# A nanobody against a bacterial DNA ligase, swap by swap

The target is an ATP-dependent DNA ligase from Amycolatopsis, or possibly one domain of it: MSERRPAFVLHEHWRPRHHFDLRLEEDGVLRSWAVPRGLPPDPAENRLAVAVPDHALDHLAYEDETKKVADTGWWEEHDRTAKRILFTLHGRAGAVRYALIRTARDWLLHRTQDQPTP

The starting binder is a 123-residue nanobody: QVQLVESGGGLVQAGGSLRLSCAASGSISSENLMGWYRQAPGKERELVAAIIFGRSTYYADSVKGRFTISRDNAKNTVYLQMNSLKPEDTAVYYCNFVNIYSTSTDPSEYNYWGKGTPVTVSS

Predicted starting complex, target first:
């Protein structure tokens, strides 16, 4: 049995307004969140994440006039409940750990204080 | 069971300040999510500010730099300091608590709202 690394992509998107989309491969689809301000740079500031419909896996490399791949790689889950997903993105510049936290209406994306060591 | 009671709303002139308070009854942890939503007439309720993990915050773009969320853990109370108020800040402000560690699938068991406190900012 081979170990499979689920993919992620961060799309930068300019329609209808400038924002980012975080997409995580899971169960044969891309679980997706719009993240208008992009990934949080530090633990003190959280970013809004709005769940959007799943996308097909062929969207991982998709680009057009208004959508570009800003980052890509693989992700790993560390913990999950209905209200919280703890995970690491292994992107072009290295590994960063995040949490998605369910709010009353949407999610917040949080960069964790504890980070994987290089 | 958590109950949330907002106070501090009212009428204020543009440029003025208000401080909203939200007292929570029951046992809550500073690790959980607390926040303020607002709803203007004819608009959807929007998240204005949130605090989680004791000190990690979120602010909507329309209020960043003017509003500050803070928490007094000893009093189980969350505050929203609203400075430089504008007429477009006029809304009913709602306190919200989410128990992010709940295993329940029933929203009434992990997602709690206050009744709201109206804020009117006159020009």
């Amino acid at each position: 049995m081979s170990e499979r690394r689920p993919a992620f992509v961060l799309h930068e998107h300019w329609r209808p307004r400038h924002h980012f989309d975080l997409r995580l491969e899971e169960d044969g689809v891309l679980r997706s969140w719009a993240v208008p301000r992009g990934l949080p740079p530090d633990p003190a500031e959280n970013r809004l994440a709005v769940a959007v419909p799943d996308h097909a896996l062929d969207h991982l490399a998709y680009e057009d006039e208004t959508k570009k791949v800003a980052d890509t790689g693989w992700w790993e889950e560390h913990d999950r409940t209905a209200k919280r997903i703890l995970f690491t993105l292994h992107g072009r510049a290295g590994a960063v750990r995040y949490a998605l936290i369910r709010t009353a209406r949407d999610w917040l994306l949080h960069r964790t204080q504890d980070q994987p060591t290089p | 069971q958590v109950q949330l009671v907002e106070s501090g709303g009212g009428l204020v002139q543009a440029g003025g300040s208000l401080r909203l308070s939200c007292a929570a009854s029951g046992s809550i942890s500073s690790e959980n999510l607390m926040g303020w939503y607002r709803q203007a007439p004819g608009k959807e309720r929007e998240l204005v500010a949130a605090i989680i993990f004791g000190r990690s915050t979120y602010y909507a773009d329309s209020v960043k730099g003017r509003f500050t969320i803070s928490r007094d853990n000893a009093k189980n109370t969350v505050y929203l300091q609203m400075n430089s108020l504008k007429p477009e800040d006029t809304a009913v402000y709602y306190c919200n608590f989410v128990n992010i560690y709940s295993t329940s699938t029933d929203p009434s068991e992990y997602n709690y709202w206050g009744k709201g406190t109206p804020v009117t900012v006159s020009s």

The site combines target strand residues, including L48, I101, L108 and H110, with loops around P43–N46, K83 and T103–R105. Numbering runs sequentially along each chain rather than following an antibody scheme.

However plausible they look, the structures and binding effects here are all computed, not measured. Each candidate carries two swaps and is compared with the template, the best design up to that point.

## The hydrophobic patch

The binder's L33 rests against target T103, and its I52 against target I101. Is a candidate with L33W and I52E predicted to bind worse than the template? Yes, far worse, and no reliable pose emerges. Tryptophan may crowd the interface, and glutamate brings a charge to a greasy surface, but either could be responsible.

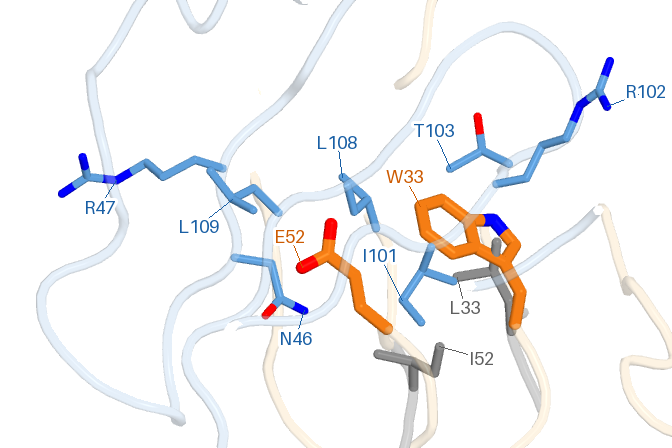
L33W and I52E overlaid on the template pose near target I101, T103 and L108, with old side chains gray, new ones orange and target residues blue. These views use one predicted model apiece and draw its polar contacts as dashes; only those that persist from model to model count as bonds in the text.

L33T shortens the side chain facing target T103, while T57V alters a binder residue whose backbone hydrogen-bonds to that of target A44 and N46. Is the pair deleterious in the model? Yes, severely, with no convincing placement on the target. Threonine may not reach as leucine does, and valine keeps the shape of T57 but lacks its hydroxyl.

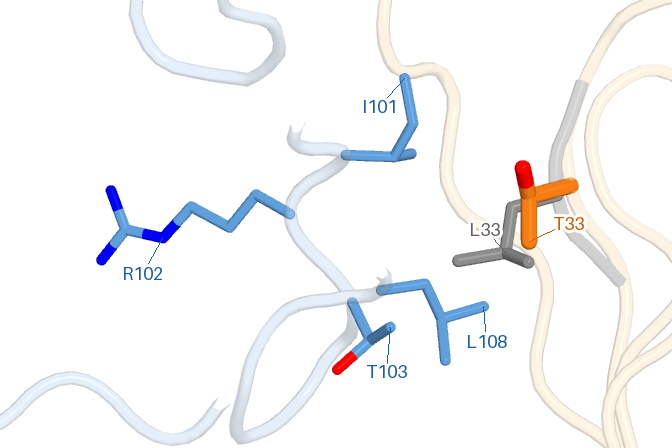
L33T on the template pose, beside target I101, T103 and L108.

Next, L33T comes with S104I, at a binder serine whose backbone hydrogen-bonds to target K83. What verdict does this candidate get? Strongly unfavourable: predicted binding drops and the pose is uncertain. The shared L33T is a suspect, though a branched isoleucine could also strain the CDR3 loop.

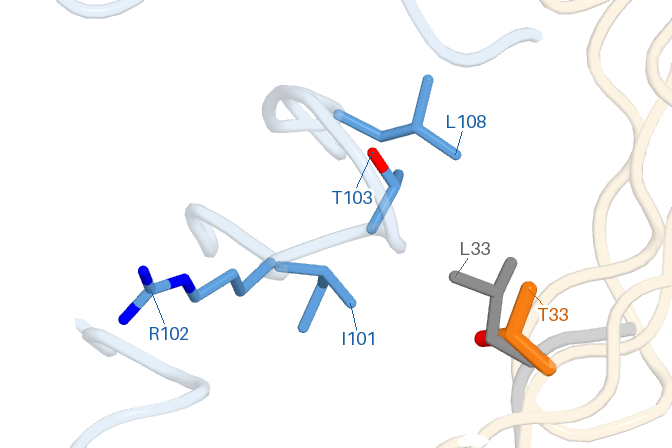
L33T overlaid on the template, with target I101, R102, T103 and L108.

The binder's Y58 lies across target N46, L48 and L108, and its I100 touches target I101. Would Y58E with I100V be a step backward? Yes, modelled binding worsens greatly, leaving no dependable pose. Both swaps remove nonpolar surface, and glutamate seems a poor substitute for a ring beside leucines.

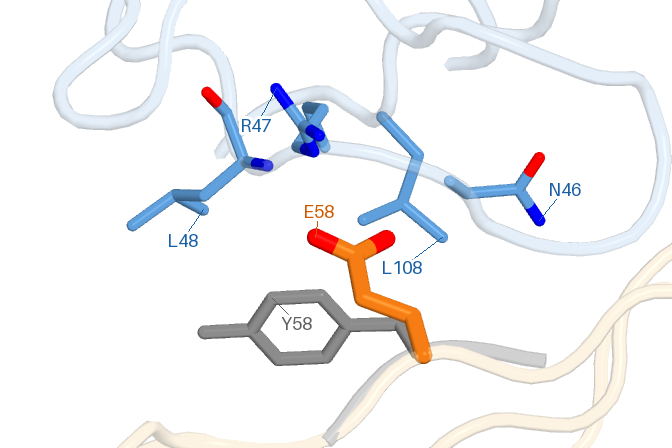
Y58E on the template pose, near target N46, L48 and L108.

I52A trims the binder side chain on target I101, and S56A replaces a serine that hydrogen-bonds to the backbone of target P43. Is predicted binding enhanced? No, it is greatly diminished, and the complex cannot be modelled with confidence. Giving up hydrophobic contact and a hydroxyl together probably leaves CDR2 too little grip.

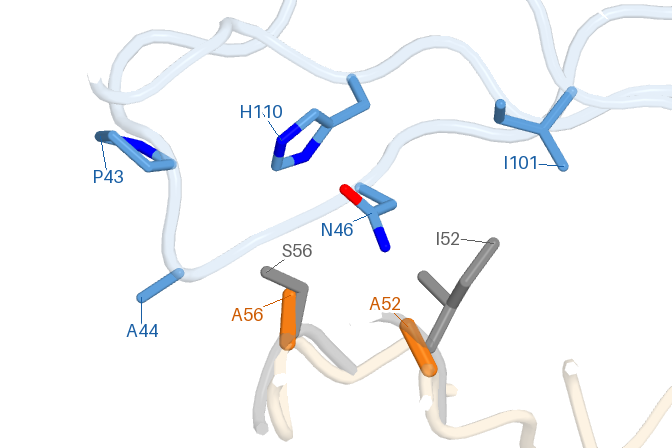
I52A and S56A on the template pose, with target P43, A44, I101 and H110.

## Position 53 and the CDR3 loop

The binder's F53 sits against target I101 and H110, while its Y101 only grazes target R84. Does a candidate with F53Y and Y101H lose affinity? No, it gains predicted affinity and becomes the template. Y53 keeps H110 but leaves target I101, as does the binder's I100, and H101 has no lasting contact. These losses do not explain the gain, and neither swap can be credited alone.

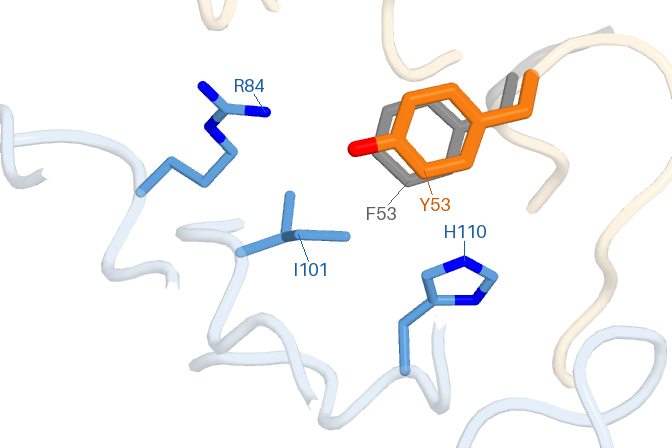
F53Y with target R84, I101 and H110.

In CDR3, the binder's T103 brushes target K83, and the backbone of its S104 hydrogen-bonds to that lysine. Is the T103I and S104G candidate expected to bind worse? Yes, much worse, with no trustworthy pose. Both swaps remove a hydroxyl, and glycine adds flexibility, so the loop may no longer hold its shape.

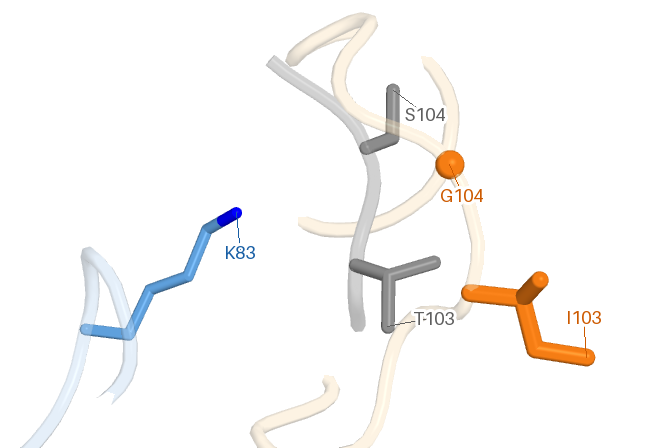
T103I and S104G on the template pose, beside target K83.

T57H changes the binder residue paired with the backbone of target A44 and N46, and T105P replaces one that skims target K83. Are these swaps predicted to be deleterious? Yes, heavily, and the model cannot settle on a pose. Histidine might disturb the backbone pairing, or proline might force CDR3 into a different turn.

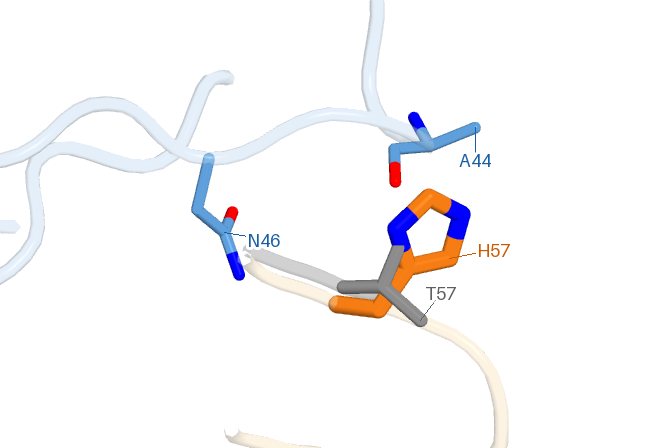
T57H beside target A44 and N46.

Y53F restores phenylalanine where the binder's tyrosine touches target H110, and Y110D replaces a binder ring lying against target K83. What is the verdict? Favourable: computed binding goes up, and this is the new template, with Y101H retained. F53 regains target I101, while D110 makes no persistent contact. Target K83 loses its bond to the binder's S104, but now meets V98 and hydrogen-bonds to the backbones of P107 and E109. Removing the ring may let CDR3 resettle around the lysine, though Y53F could also contribute.

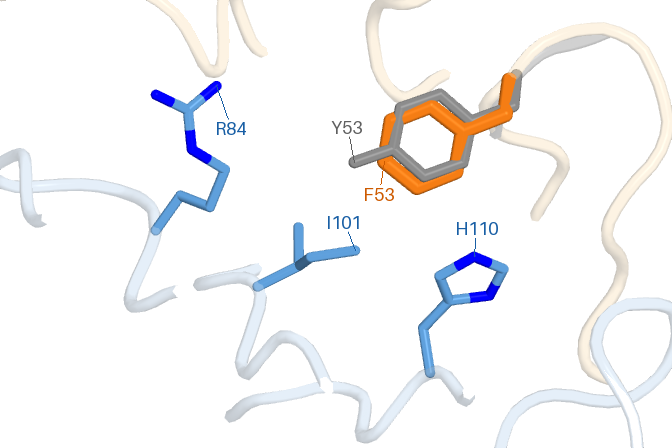
Y53F with target R84, I101 and H110.

## CDR2 and the target's 103–105 loop

The binder's F53 again spans target I101 and H110, and its T57 pairs with target A44 and N46. Would F53I with T57I be a step backward? Yes, a long one in the prediction, with no credible pose. Isoleucine is hydrophobic, but it offers neither the flat ring of F53 nor the hydroxyl of T57.

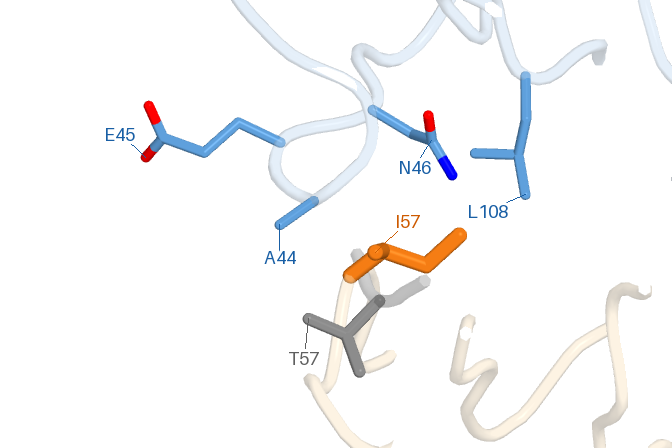
T57I near target A44, E45, N46 and L108.

The binder's N96 makes slight contact with target A104, as its S102 now does with target T81, A82 and K83. Do N96W and S102W enhance modelled binding? No, it falls sharply, and the placement becomes unreliable. Light contact need not mean spare room, and one or both tryptophans may be too large.

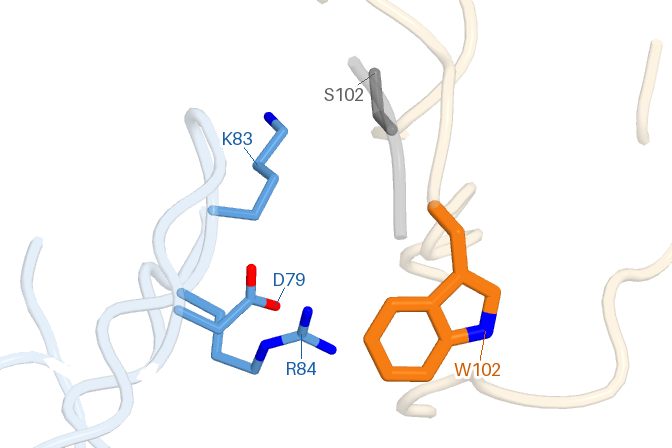
S102W on the template pose, near target D79, K83 and R84.

I52F enlarges the binder side chain on target I101, and P107A replaces the proline whose backbone bonds to target K83. Does this candidate lose affinity? Yes, predicted affinity is lost. F52 still touches I101, but the binder's F53 leaves target H110, and its S56 shifts from target P43 to A44 and N46. A107 only brushes the target, and the binder's I100 loses a backbone bond to target T81. The ring may displace CDR2 while alanine loosens CDR3.

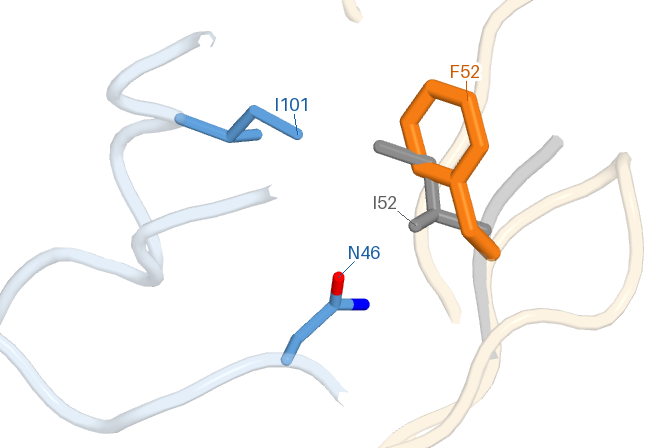
I52F beside target N46 and I101.

T57A shrinks the binder residue paired with target A44 and N46, while N96F enlarges the one grazing target A104. Is this candidate predicted to bind worse? Yes, it is worse. A57 keeps only the bond to N46. F96 lies against target T103 and A104, but the binder's Y37 leaves A104 to bond with target R105 and D106, and its R45 comes close to the like-charged R105. The new ring appears to gain contact at its neighbours' expense.

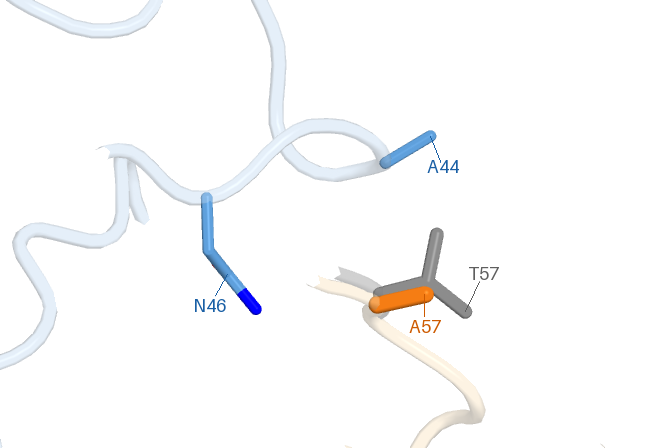
T57A with target A44 and N46.

## Around target K83 and H110

The binder's S104 now just reaches target A82, and its N111 rests on target A104. Are S104L and N111D deleterious? Yes, strongly so in the model. L104 adds no contact, and D111 only skims target K83 and A104. CDR2 gains hydrogen bonds to target N46, but the binder's L33 leaves target T103, and the backbone bonds from I100 to target T81 and E109 to target K83 disappear. An acid near a lysine evidently need not help, perhaps because the loop shifts.

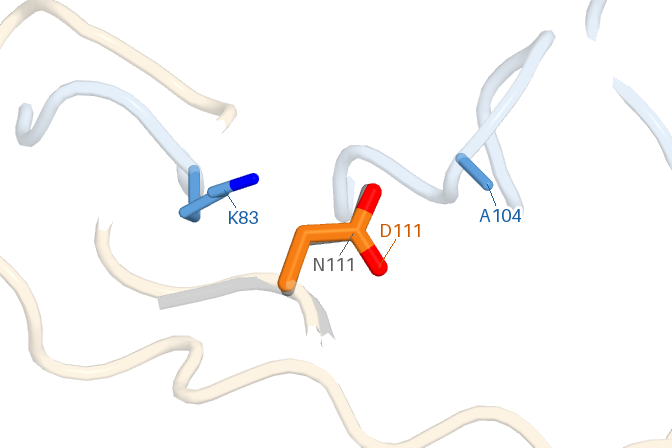
N111D near target K83 and A104.

F53L replaces the binder ring on target I101 and H110, and S102A alters a serine lightly touching target T81, A82 and K83. What verdict does the pair earn? Very unfavourable; expected binding goes well down. A102 keeps those faint contacts, but L53 finds no stable partner and the binder's L33 loses target T103, although S56 picks up target A44 and N46. The missing ring is the likelier cause, without being isolated.

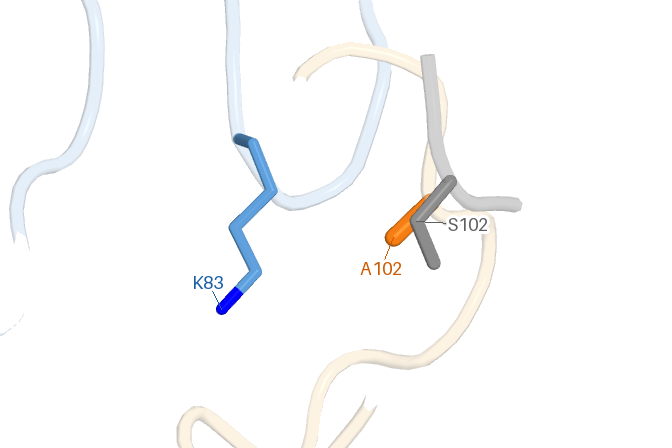
S102A beside target K83.

S56T adds a methyl to the binder serine bonded to target P43, and N111W enlarges the binder residue on target A104. Would this be a step backward? Yes, predicted binding worsens greatly. T56 touches target H110 instead of P43, and W111 spreads over target K83 and R102–A104. Yet the binder's T57 loses its bond to target A44, and P107 and E109 lose theirs to K83. The extra bulk seems a poor trade for backbone hydrogen bonds.

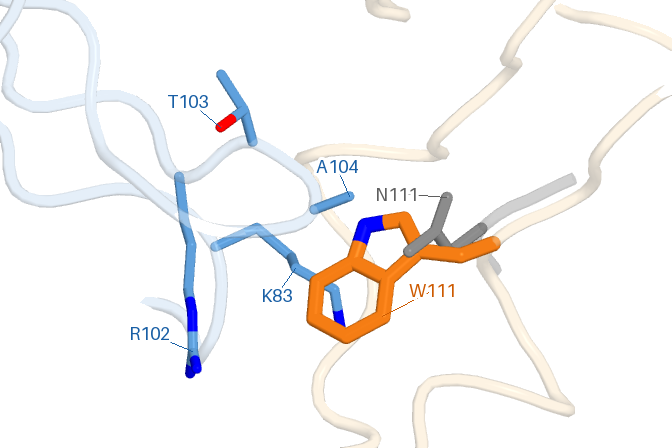
N111W with target K83, R102, T103 and A104.

## The whole interface

The best design is the template formed by Y53F and Y110D: QVQLVESGGGLVQAGGSLRLSCAASGSISSENLMGWYRQAPGKERELVAAIIFGRSTYYADSVKGRFTISRDNAKNTVYLQMNSLKPEDTAVYYCNFVNIHSTSTDPSEDNYWGKGTPVTVSS

Position 53 is back to phenylalanine, so only Y101H and Y110D distinguish it from the start. It is predicted to bind far better, with a confidently modelled interface. Neither new side chain holds a steady target contact, so their benefit is probably indirect.

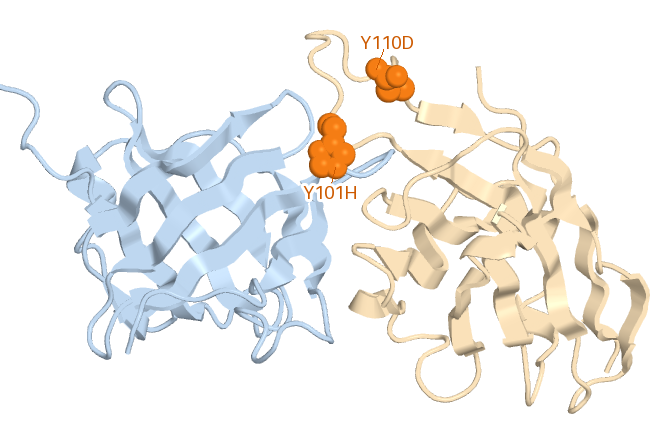
The final complex, with the target pale blue, the binder pale orange and side chains that differ from the start as orange spheres.

What does this target want? Because swaps came in pairs, preferences at single positions remain inferences. The predictions favor mid-sized hydrophobic binder residues at 33, 52 and 100 against target T103 and I101, an aromatic ring at 53 by target H110, and tyrosine at 58 over target L48 and L108. They favor keeping the small, polar S56 and T57 along the target's P43–N46 loop.

In CDR3, they favor H101 and D110 over the original tyrosines, a neutral, compact N111, and a loop that offers the backbones of P107 and E109 to target K83. The binder's framework, never varied, supplies Y37 and W113 against target A104, and salt bridges from E44, D61 and K64 to target R105, R37 and E45, respectively.

The predictions argue against putting charge on the hydrophobic patch, shrinking the side chains that cover it, or adding large rings at binder positions 96, 102 and 111, especially where new contact costs existing backbone hydrogen bonds.